# Minibinder swaps against a YceI-like protein

The target was the lipid/polyisoprenoid-binding YceI-like domain-containing protein from Betaproteobacteria.

Target sequence: MKKQSLLAALLLAAPLAASAAPETYVFDPYHTYPNFAVDHLGISTMWGRFDKSSGKFTLDTAAKSGSVELVVETASISTGDNDKGARARARDEHLRAADFFNVAEFPQMTYKSTAVKFNGDAPAEVEGQLTLLGVSKPLTLKIDRWVCKAHPFNKKPVCGGNASGSFKRTDFGMKYGVPAVGDEIKLFIEFEAYKQ

Starting minibinder: MSEAMRRIYEFYRRQLDELAERARPEHRELIREARRAVGSGRAQEIARRLYRAIKATDDPEERKILNLALSALEYPNGKFV

Co-folded model of the target and the binder:
């Protein structure tokens, strides 16, 4: 009698377990930065980032599903060159202009997932669309590090880690300086997000 | 001058010609000066004048034209991002 009731309850719970609500995590804008690397003249790798990003992700560990949305303020691009000296303009000012991010017309670039793939209970890969200069193209991100824990100071649930990927900037129409300044953009993204 | 460099100069000179046709009358001669400065020692002076024109211009489309002109002058004269 008790074993049959437990089995009946378990069978009734199976569809509810698949429908468990996803948990939402909001990106911490002070610990979430898309970093990038690009070849410069075949001599050095130049590094930069975007200082202002926002968004969220959802996870349903039982269903092994999730979603990611990230919005990047394009004007927040930073490579460390903001003092032009004797030059006509600094590099970061040029990167905001029409040859590159054209921030006057495209104040944001966005990433929206189409699928999240899991390795065991951890997200491992995100498939999605990068929208840059108004052009949307597929971009797959590998999750290289994933940690969930109680935040050591405020005890709030936090998940974070690192992701990586690459794209060709000419696929989005950003052609200035190719090939002297590389077409391939390598991404290295750090992120931390608090459970909502 | 190498064949590759000659093709780069010709490409950006053509772009500057097209930008001059799109520009408002008050900026056309400056863009034509930029075209003539491609591959020359005067590029830095013209680039600074283009930058000042960008800063003085509030029309977004004209500012875009001037930014593209500055970039077309800088690239062939070795001013990469």
């Amino acid at each position: 009698m008790k074993k049959q009731s437990l089995l009946a309850a378990l069978l009734l719970a199976a569809p509810l377990a698949a429908s468990a609500a996803p948990e939402t995590y909001v990106f911490d804008p002070y610990h979430t930065y898309p970093n990038f690397a690009v070849d410069h003249l075949g001599i050095s790798t130049m590094w930069g980032r975007f200082d202002k990003s926002s968004g969220k992700f959802t996870l349903d560990t039982a269903a092994k599903s999730g979603s990611v949305e990230l919005v990047v303020e394009t004007a927040s691009i930073s490579t460390g060159d903001n003092d032009k000296g004797a030059r006509a303009r600094a590099r970061d000012e040029h990167l905001r202009a029409a040859d590159f991010f054209n921030v006057a017309e495209f104040p944001q670039m966005t990433y929206k997932s189409t699928a999240v793939k899991f390795n065991g209970d951890a997200p491992a890969e995100v498939e999605g669309q990068l929208t840059l200069l108004g052009v949307s193209k597929p971009l797959t991100l590998k999750i290289d590090r994933w940690v969930c824990k109680a935040h050591p100071f405020n005890k709030k649930p936090v998940c974070g880690g690192n992701a990586s990927g690459s794209f060709k900037r000419t696929d989005f129409g950003m052609k200035y300086g190719v090939p002297a300044v590389g077409d391939e953009i390598k991404l290295f993204i750090e992120f931390e997000a608090y459970k909502q | 001058m190498s064949e590759a460099m000659r093709r780069i100069y010709e490409f950006y000179r053509r772009q500057l010609d097209e930008l001059a046709e799109r520009a408002r009358p008050e900026h056309r001669e400056l863009i034509r000066e930029a075209r003539r400065a491609v591959g020359s020692g005067r590029a830095q002076e013209i680039a600074r004048r283009l930058y000042r024109a960008i800063k003085a211009t509030d029309d977004p489309e004209e500012r875009k034209i001037l930014n593209l002109a500055l970039s077309a002058l800088e690239y062939p004269n070795g001013k990469f991002v």

Nothing here was measured; every structure and outcome is a computed prediction.

## Lys64Leu and Phe80Met

This pair of swaps greatly impaired predicted binding. In the starting design, the first baseline, binder Lys64 on helix 4 formed a salt bridge with target Glu105, and binder loop residue Phe80 rested against target Leu41. The mutant could not be placed reliably on the target. Losing either the charge or the aromatic ring may have been responsible.

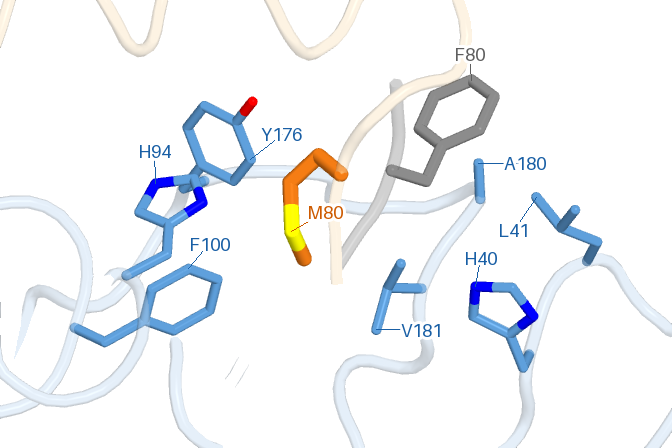
Phe80Met, with the old side chain gray, the new one orange, and target residues including His40, Leu41 and Phe100 blue. These views use one predicted model apiece and draw its polar contacts as dashes; the discussion ignores those that don't recur across predictions.

## Tyr51Lys

The binder with Tyr51Lys was a far weaker predicted hit than the baseline. Binder Tyr51, on helix 3, had lain against target Ala88, Arg89 and Glu93 and hydrogen-bonded to that glutamate. The mutant had no convincing bound arrangement, suggesting that a flexible positive side chain could not replace the ring, even near an acid.

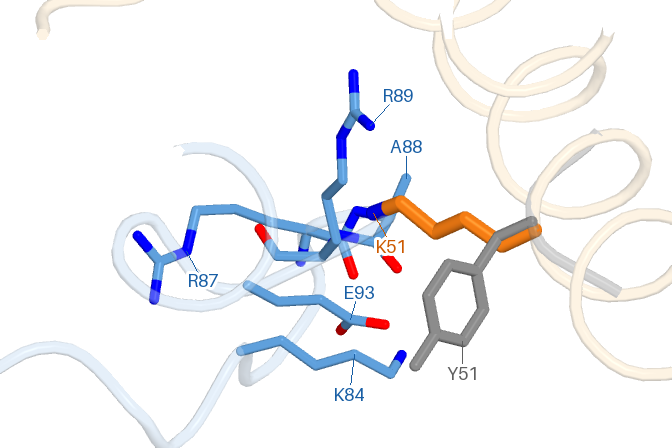
Tyr51Lys laid onto the earlier design's pose, beside target Ala88, Arg89 and Glu93.

## Arg24Ser and Tyr75Leu

Following these swaps, the target was predicted to be bound far worse than by the baseline. Binder loop residue Arg24 had no lasting target contact, whereas Tyr75 on helix 4 met target Tyr176 and Gly177 and hydrogen-bonded to the former through its backbone. The mutant's placement was uncertain. The lost ring seemed the likelier cause, though neither swap was tested alone.

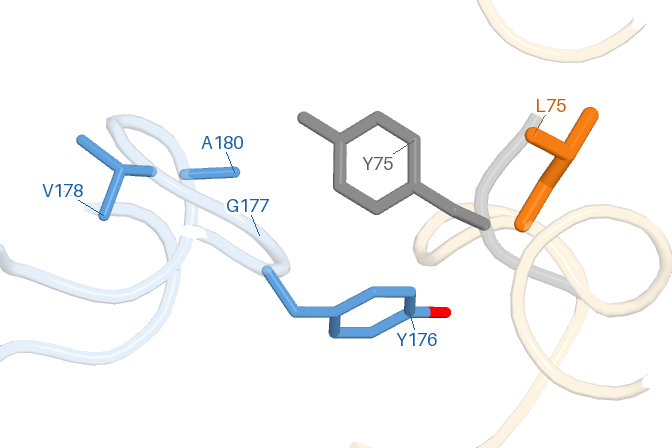
Tyr75Leu with target Tyr176, Gly177, Val178 and Ala180.

## Leu68Tyr

Leu68Tyr counted as a winner for predicted binding. On binder helix 4, leucine had contacted target Ala98; tyrosine kept that contact and also reached target Asp99. Binder Asn67 gained a hydrogen bond to the same aspartate. The larger ring probably fitted this target loop more fully, and the mutant became the baseline.

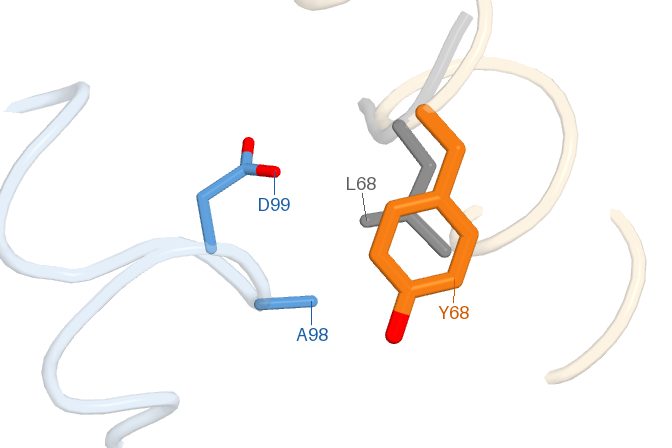
Leu68Tyr with target Ala98 and Asp99.

## Asn67Met

Asn67Met severely impaired modelled binding. The amide of binder Asn67, on helix 4, had hydrogen-bonded to target Arg89 and Asp99. An amide can both accept and donate hydrogen bonds, which suits such oppositely charged partners. Methionine cannot play that double role, perhaps explaining why no dependable complex emerged.

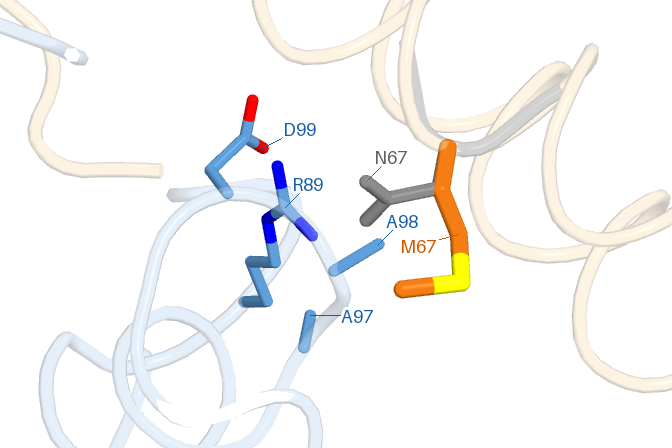
Asn67Met laid onto the earlier design's pose, with target Arg89, Ala97, Ala98 and Asp99.

## Val81Trp

With Val81Trp, the binder was a stronger predicted hit than the baseline. Its C-terminal valine had nestled against target Arg91, His94, Leu95 and Phe100. Tryptophan hydrogen-bonded to target His94, retained the other packing and extended to target Met46 and Val181.

The backbone hydrogen bond to target His40 disappeared, as did binder Phe80's contact with target Leu41. Fuller occupation of a largely hydrophobic pocket apparently outweighed those losses, and the swap was carried forward.

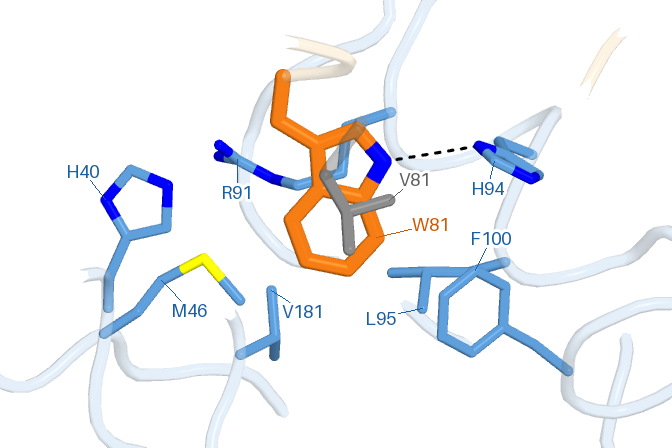
Val81Trp among target Met46, Arg91, His94, Leu95, Phe100 and Val181.

## Lys55Glu and Trp81Leu

After these swaps, expected binding was worse than the baseline's. On binder helix 3, Lys55Glu removed a salt bridge to target Glu93. Binder Leu81 recovered the backbone hydrogen bond to target His40 but lacked tryptophan's contact with target Met46 and its bond to His94. Both the charge reversal and the smaller pocket residue could have contributed.

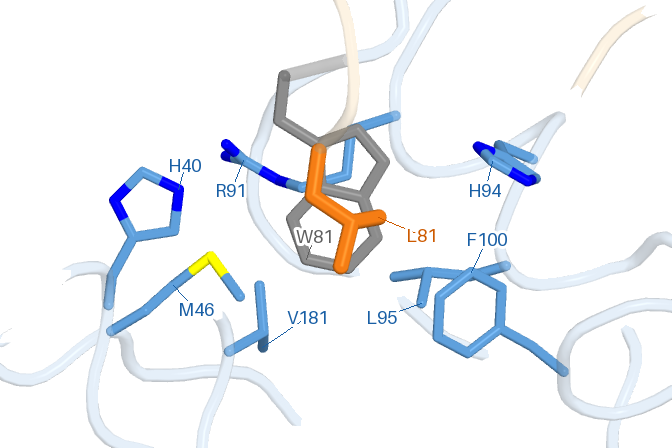
Trp81Leu with target His40, Met46, His94 and Phe100.

## Glu74Arg

Glu74Arg was a heavy loser for predicted binding. Binder Glu74, on helix 4, had formed a salt bridge with target Arg89. The swap presumably turned that attraction into repulsion, and the mutant found no well-defined position on the target.

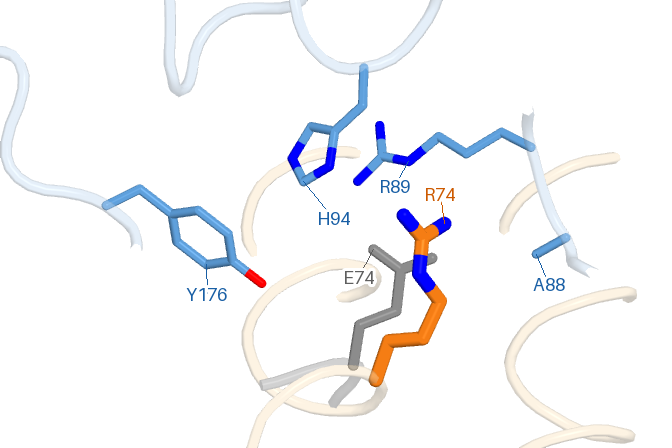
Glu74Arg laid onto the earlier design's pose, near target Arg89, His94 and Tyr176.

## Leu70Trp and Ser71Met

This double mutant was a much weaker computed hit than the baseline, with no trustworthy binding mode. On binder helix 4, Leu70 had leaned on target Arg89. Binder Ser71 had hydrogen-bonded to target Arg89, His94 and Asp99, and through its backbone to Tyr176. Bulkier side chains probably crowded this polar site, although their separate effects were unresolved.

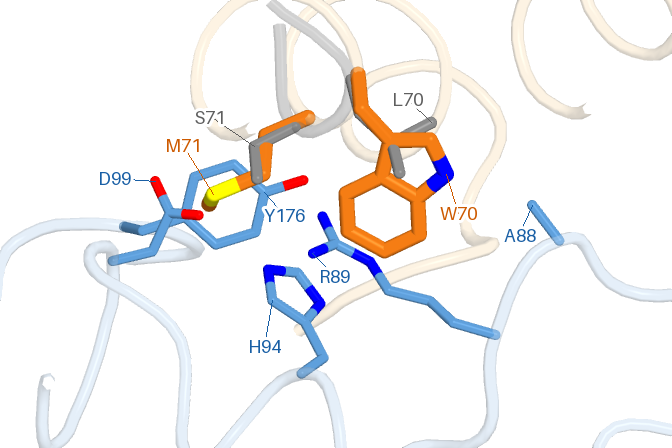
Leu70Trp and Ser71Met laid onto the earlier design's pose, with target Arg89, His94, Asp99 and Tyr176.

## Ile54Met and Lys79Met

Following these swaps, the target was predicted to be bound better than by the baseline. Neither binder Ile54 on helix 3 nor Lys79 in the terminal loop had consistently touched the target. Binder Met54 just grazed target Arg89, and binder Met79 brushed target Arg87.

Binder Trp81 also gained packing and a backbone hydrogen bond with target His40. The benefit may therefore have been indirect, and neither methionine could be credited alone. Both entered the baseline.

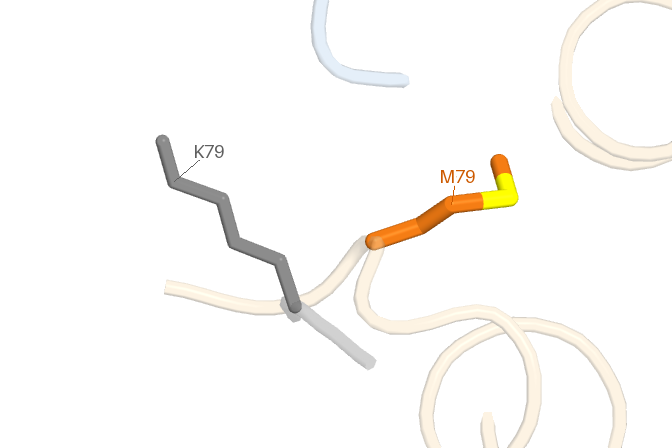
Lys79Met, with no target residue close enough to be drawn.

## Arg48Glu

Arg48Glu hardly moved predicted binding. Binder Arg48, on helix 3, had hydrogen-bonded to the backbone of target Ala86, while glutamate only skimmed target Ala86 and Ala88. Binder Trp81 also lost its packing against target His40. These contacts appeared dispensable, and the baseline stayed unchanged.

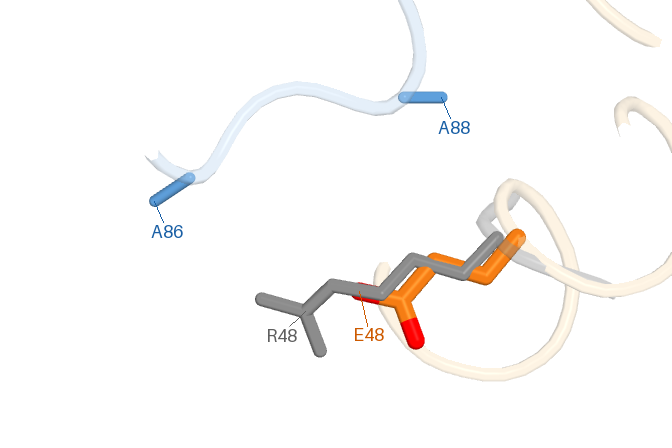
Arg48Glu with target Ala86 and Ala88.

## Gln44Glu

The Gln44Glu mutant was predicted to be a hit comparable to the baseline. On binder helix 3, glutamine's hydrogen bond to the backbone of target Ala86 gave way to a glancing contact. This again suggested that an individual bond to that residue mattered little. The swap was not kept.

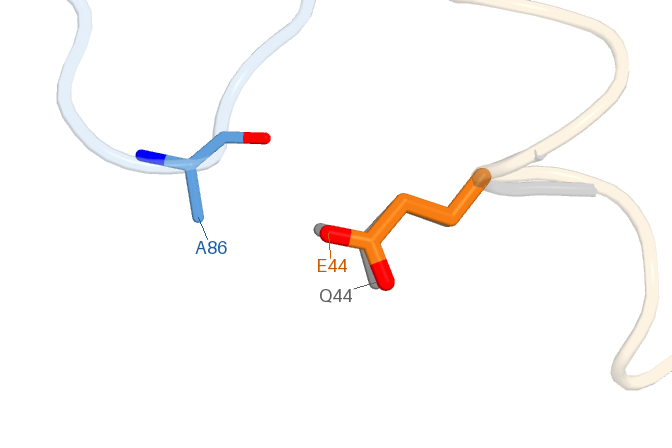
Gln44Glu beside target Ala86.

## Asn67Asp

After Asn67Asp, modelled binding was worse than the baseline's. Binder Asp67 made a salt bridge with target Arg89 and a hydrogen bond to the backbone of target Ala98. However, it put a negative charge beside target Asp99, formerly a hydrogen-bond partner, and binder Lys64 lost contact with target Ala98. Repulsion plausibly cost more than the salt bridge supplied.

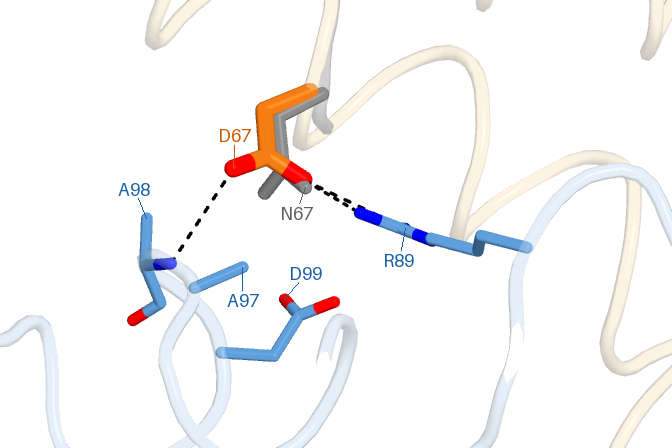
Asn67Asp with target Arg89, Ala97, Ala98 and Asp99.

## Leu70Lys and Tyr75Glu

This pair lost by a wide margin in predicted binding, leaving the bound arrangement uncertain. Binder Leu70 had offered a nonpolar surface to target Arg89, and binder Tyr75 had covered target Tyr176, Gly177 and Ala180. Lysine may have repelled the arginine, while glutamate lacked the ring's broad face; either could explain the result.

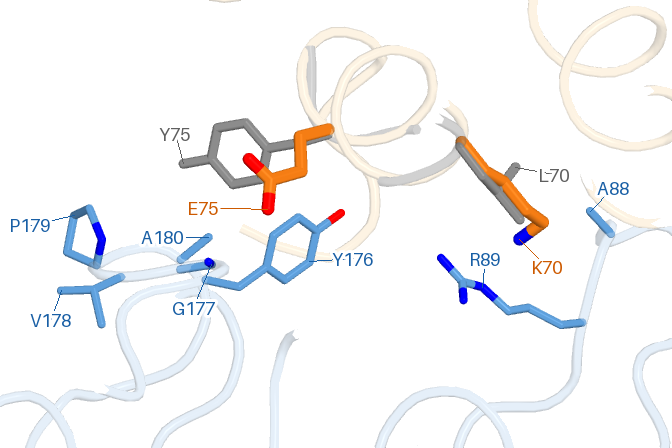
Leu70Lys and Tyr75Glu laid onto the earlier design's pose, with target Arg89, Tyr176, Gly177 and Ala180.

## Gln15Glu and Pro76Ala

These swaps left computed binding about where it was. Binder positions 15, on helix 1, and 76, on helix 4, made no persistent contact with the target before or after, consistent with the neutral result. Neither swap was retained.

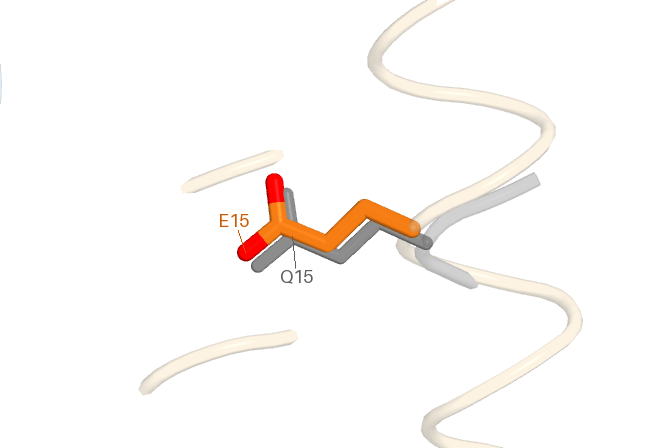
Gln15Glu, with no target residue near enough to be shown.

## Met79Gln

The binder with Met79Gln roughly matched the baseline as a predicted hit. Like methionine, glutamine in this loop only brushed target Arg87. Binder Gln44 gained packing against target Ala86, while binder Trp81 lost it against target His40. Binder position 79 apparently did not require a hydrophobic side chain, though methionine stayed in the baseline.

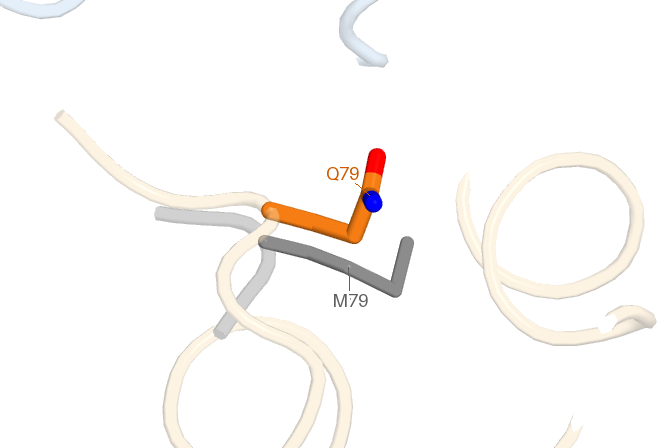
Met79Gln, with no target residue within drawing range.

## Asn67Trp

Following Asn67Trp, the target was expected to be bound far worse than by the baseline. The ring lay against target Arg89, Glu93 and Ala97, but the hydrogen bonds to target Arg89 and Asp99 vanished. Binder Lys55 also lost its salt bridge to target Glu93, and binder Tyr68 its contact with target Asp99. The added bulk seemed to disturb its neighbours as well as removing the amide's bonds.

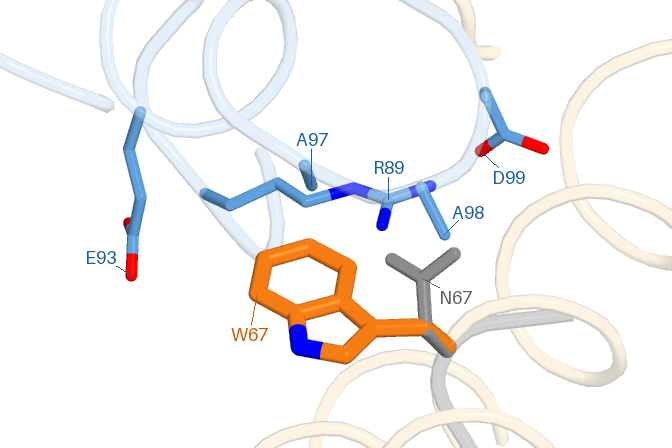
Asn67Trp with target Arg89, Glu93, Ala97 and Asp99.

## Tyr75Gln

Tyr75Gln came out a loser for predicted binding. Binder Gln75 still touched target Tyr176 and hydrogen-bonded to it, but no longer reached target Gly177 or Ala180. Binder Trp81's packing against target His40 also went. Broad aromatic coverage of the loop was probably worth more than the new bond, and tyrosine stayed.

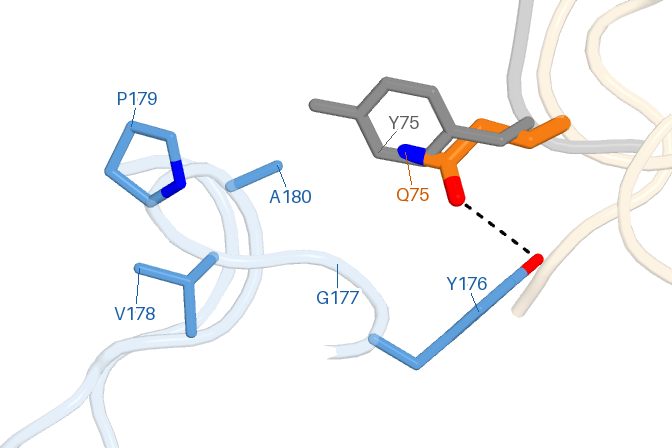
Tyr75Gln with target Tyr176, Gly177 and Ala180.

## The resulting design

The best design carried Ile54Met, Leu68Tyr, Lys79Met and Val81Trp. Its predicted binding was far better than the starting design's, and its interface was modelled with confidence.

Final sequence: MSEAMRRIYEFYRRQLDELAERARPEHRELIREARRAVGSGRAQEIARRLYRAMKATDDPEERKILNYALSALEYPNGMFW

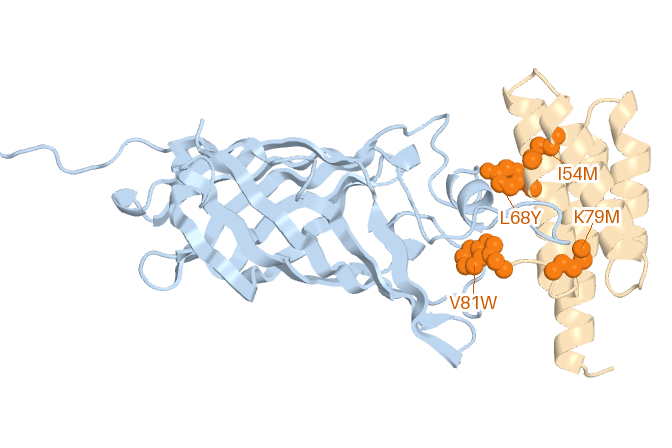
The whole final complex, with the target pale blue, the binder pale orange and the side chains that differ from the start as orange spheres.

## What the predictions favored

The predictions favored a compact polar group on binder helix 4 around target Arg89, His94 and Asp99: a neutral amide at 67, serine at 71 and an acid at 74, flanked by leucine at 70. On the binder's helix 3, Tyr51 and Lys55 engaged target Glu93, while binder Lys64 paired with target Glu105. Evidence for binder positions 55, 64, 70 and 71 came only from contacts and double mutants.

Aromatic side chains were preferred around this group: tyrosines at binder positions 51, 68 and 75 against the target's loops, and tryptophan at 81 to fill the pocket and bond to target His94. Methionines at binder positions 54 and 79 helped as a pair, although glutamine served about as well at 79. Binder positions 44 and 48 each tolerated glutamate.

The changes to avoid, by these predictions, were removing the binder's rings at 51 or 75, reversing the charge at 74, and replacing the amide at 67 with an acidic or bulky hydrophobic side chain.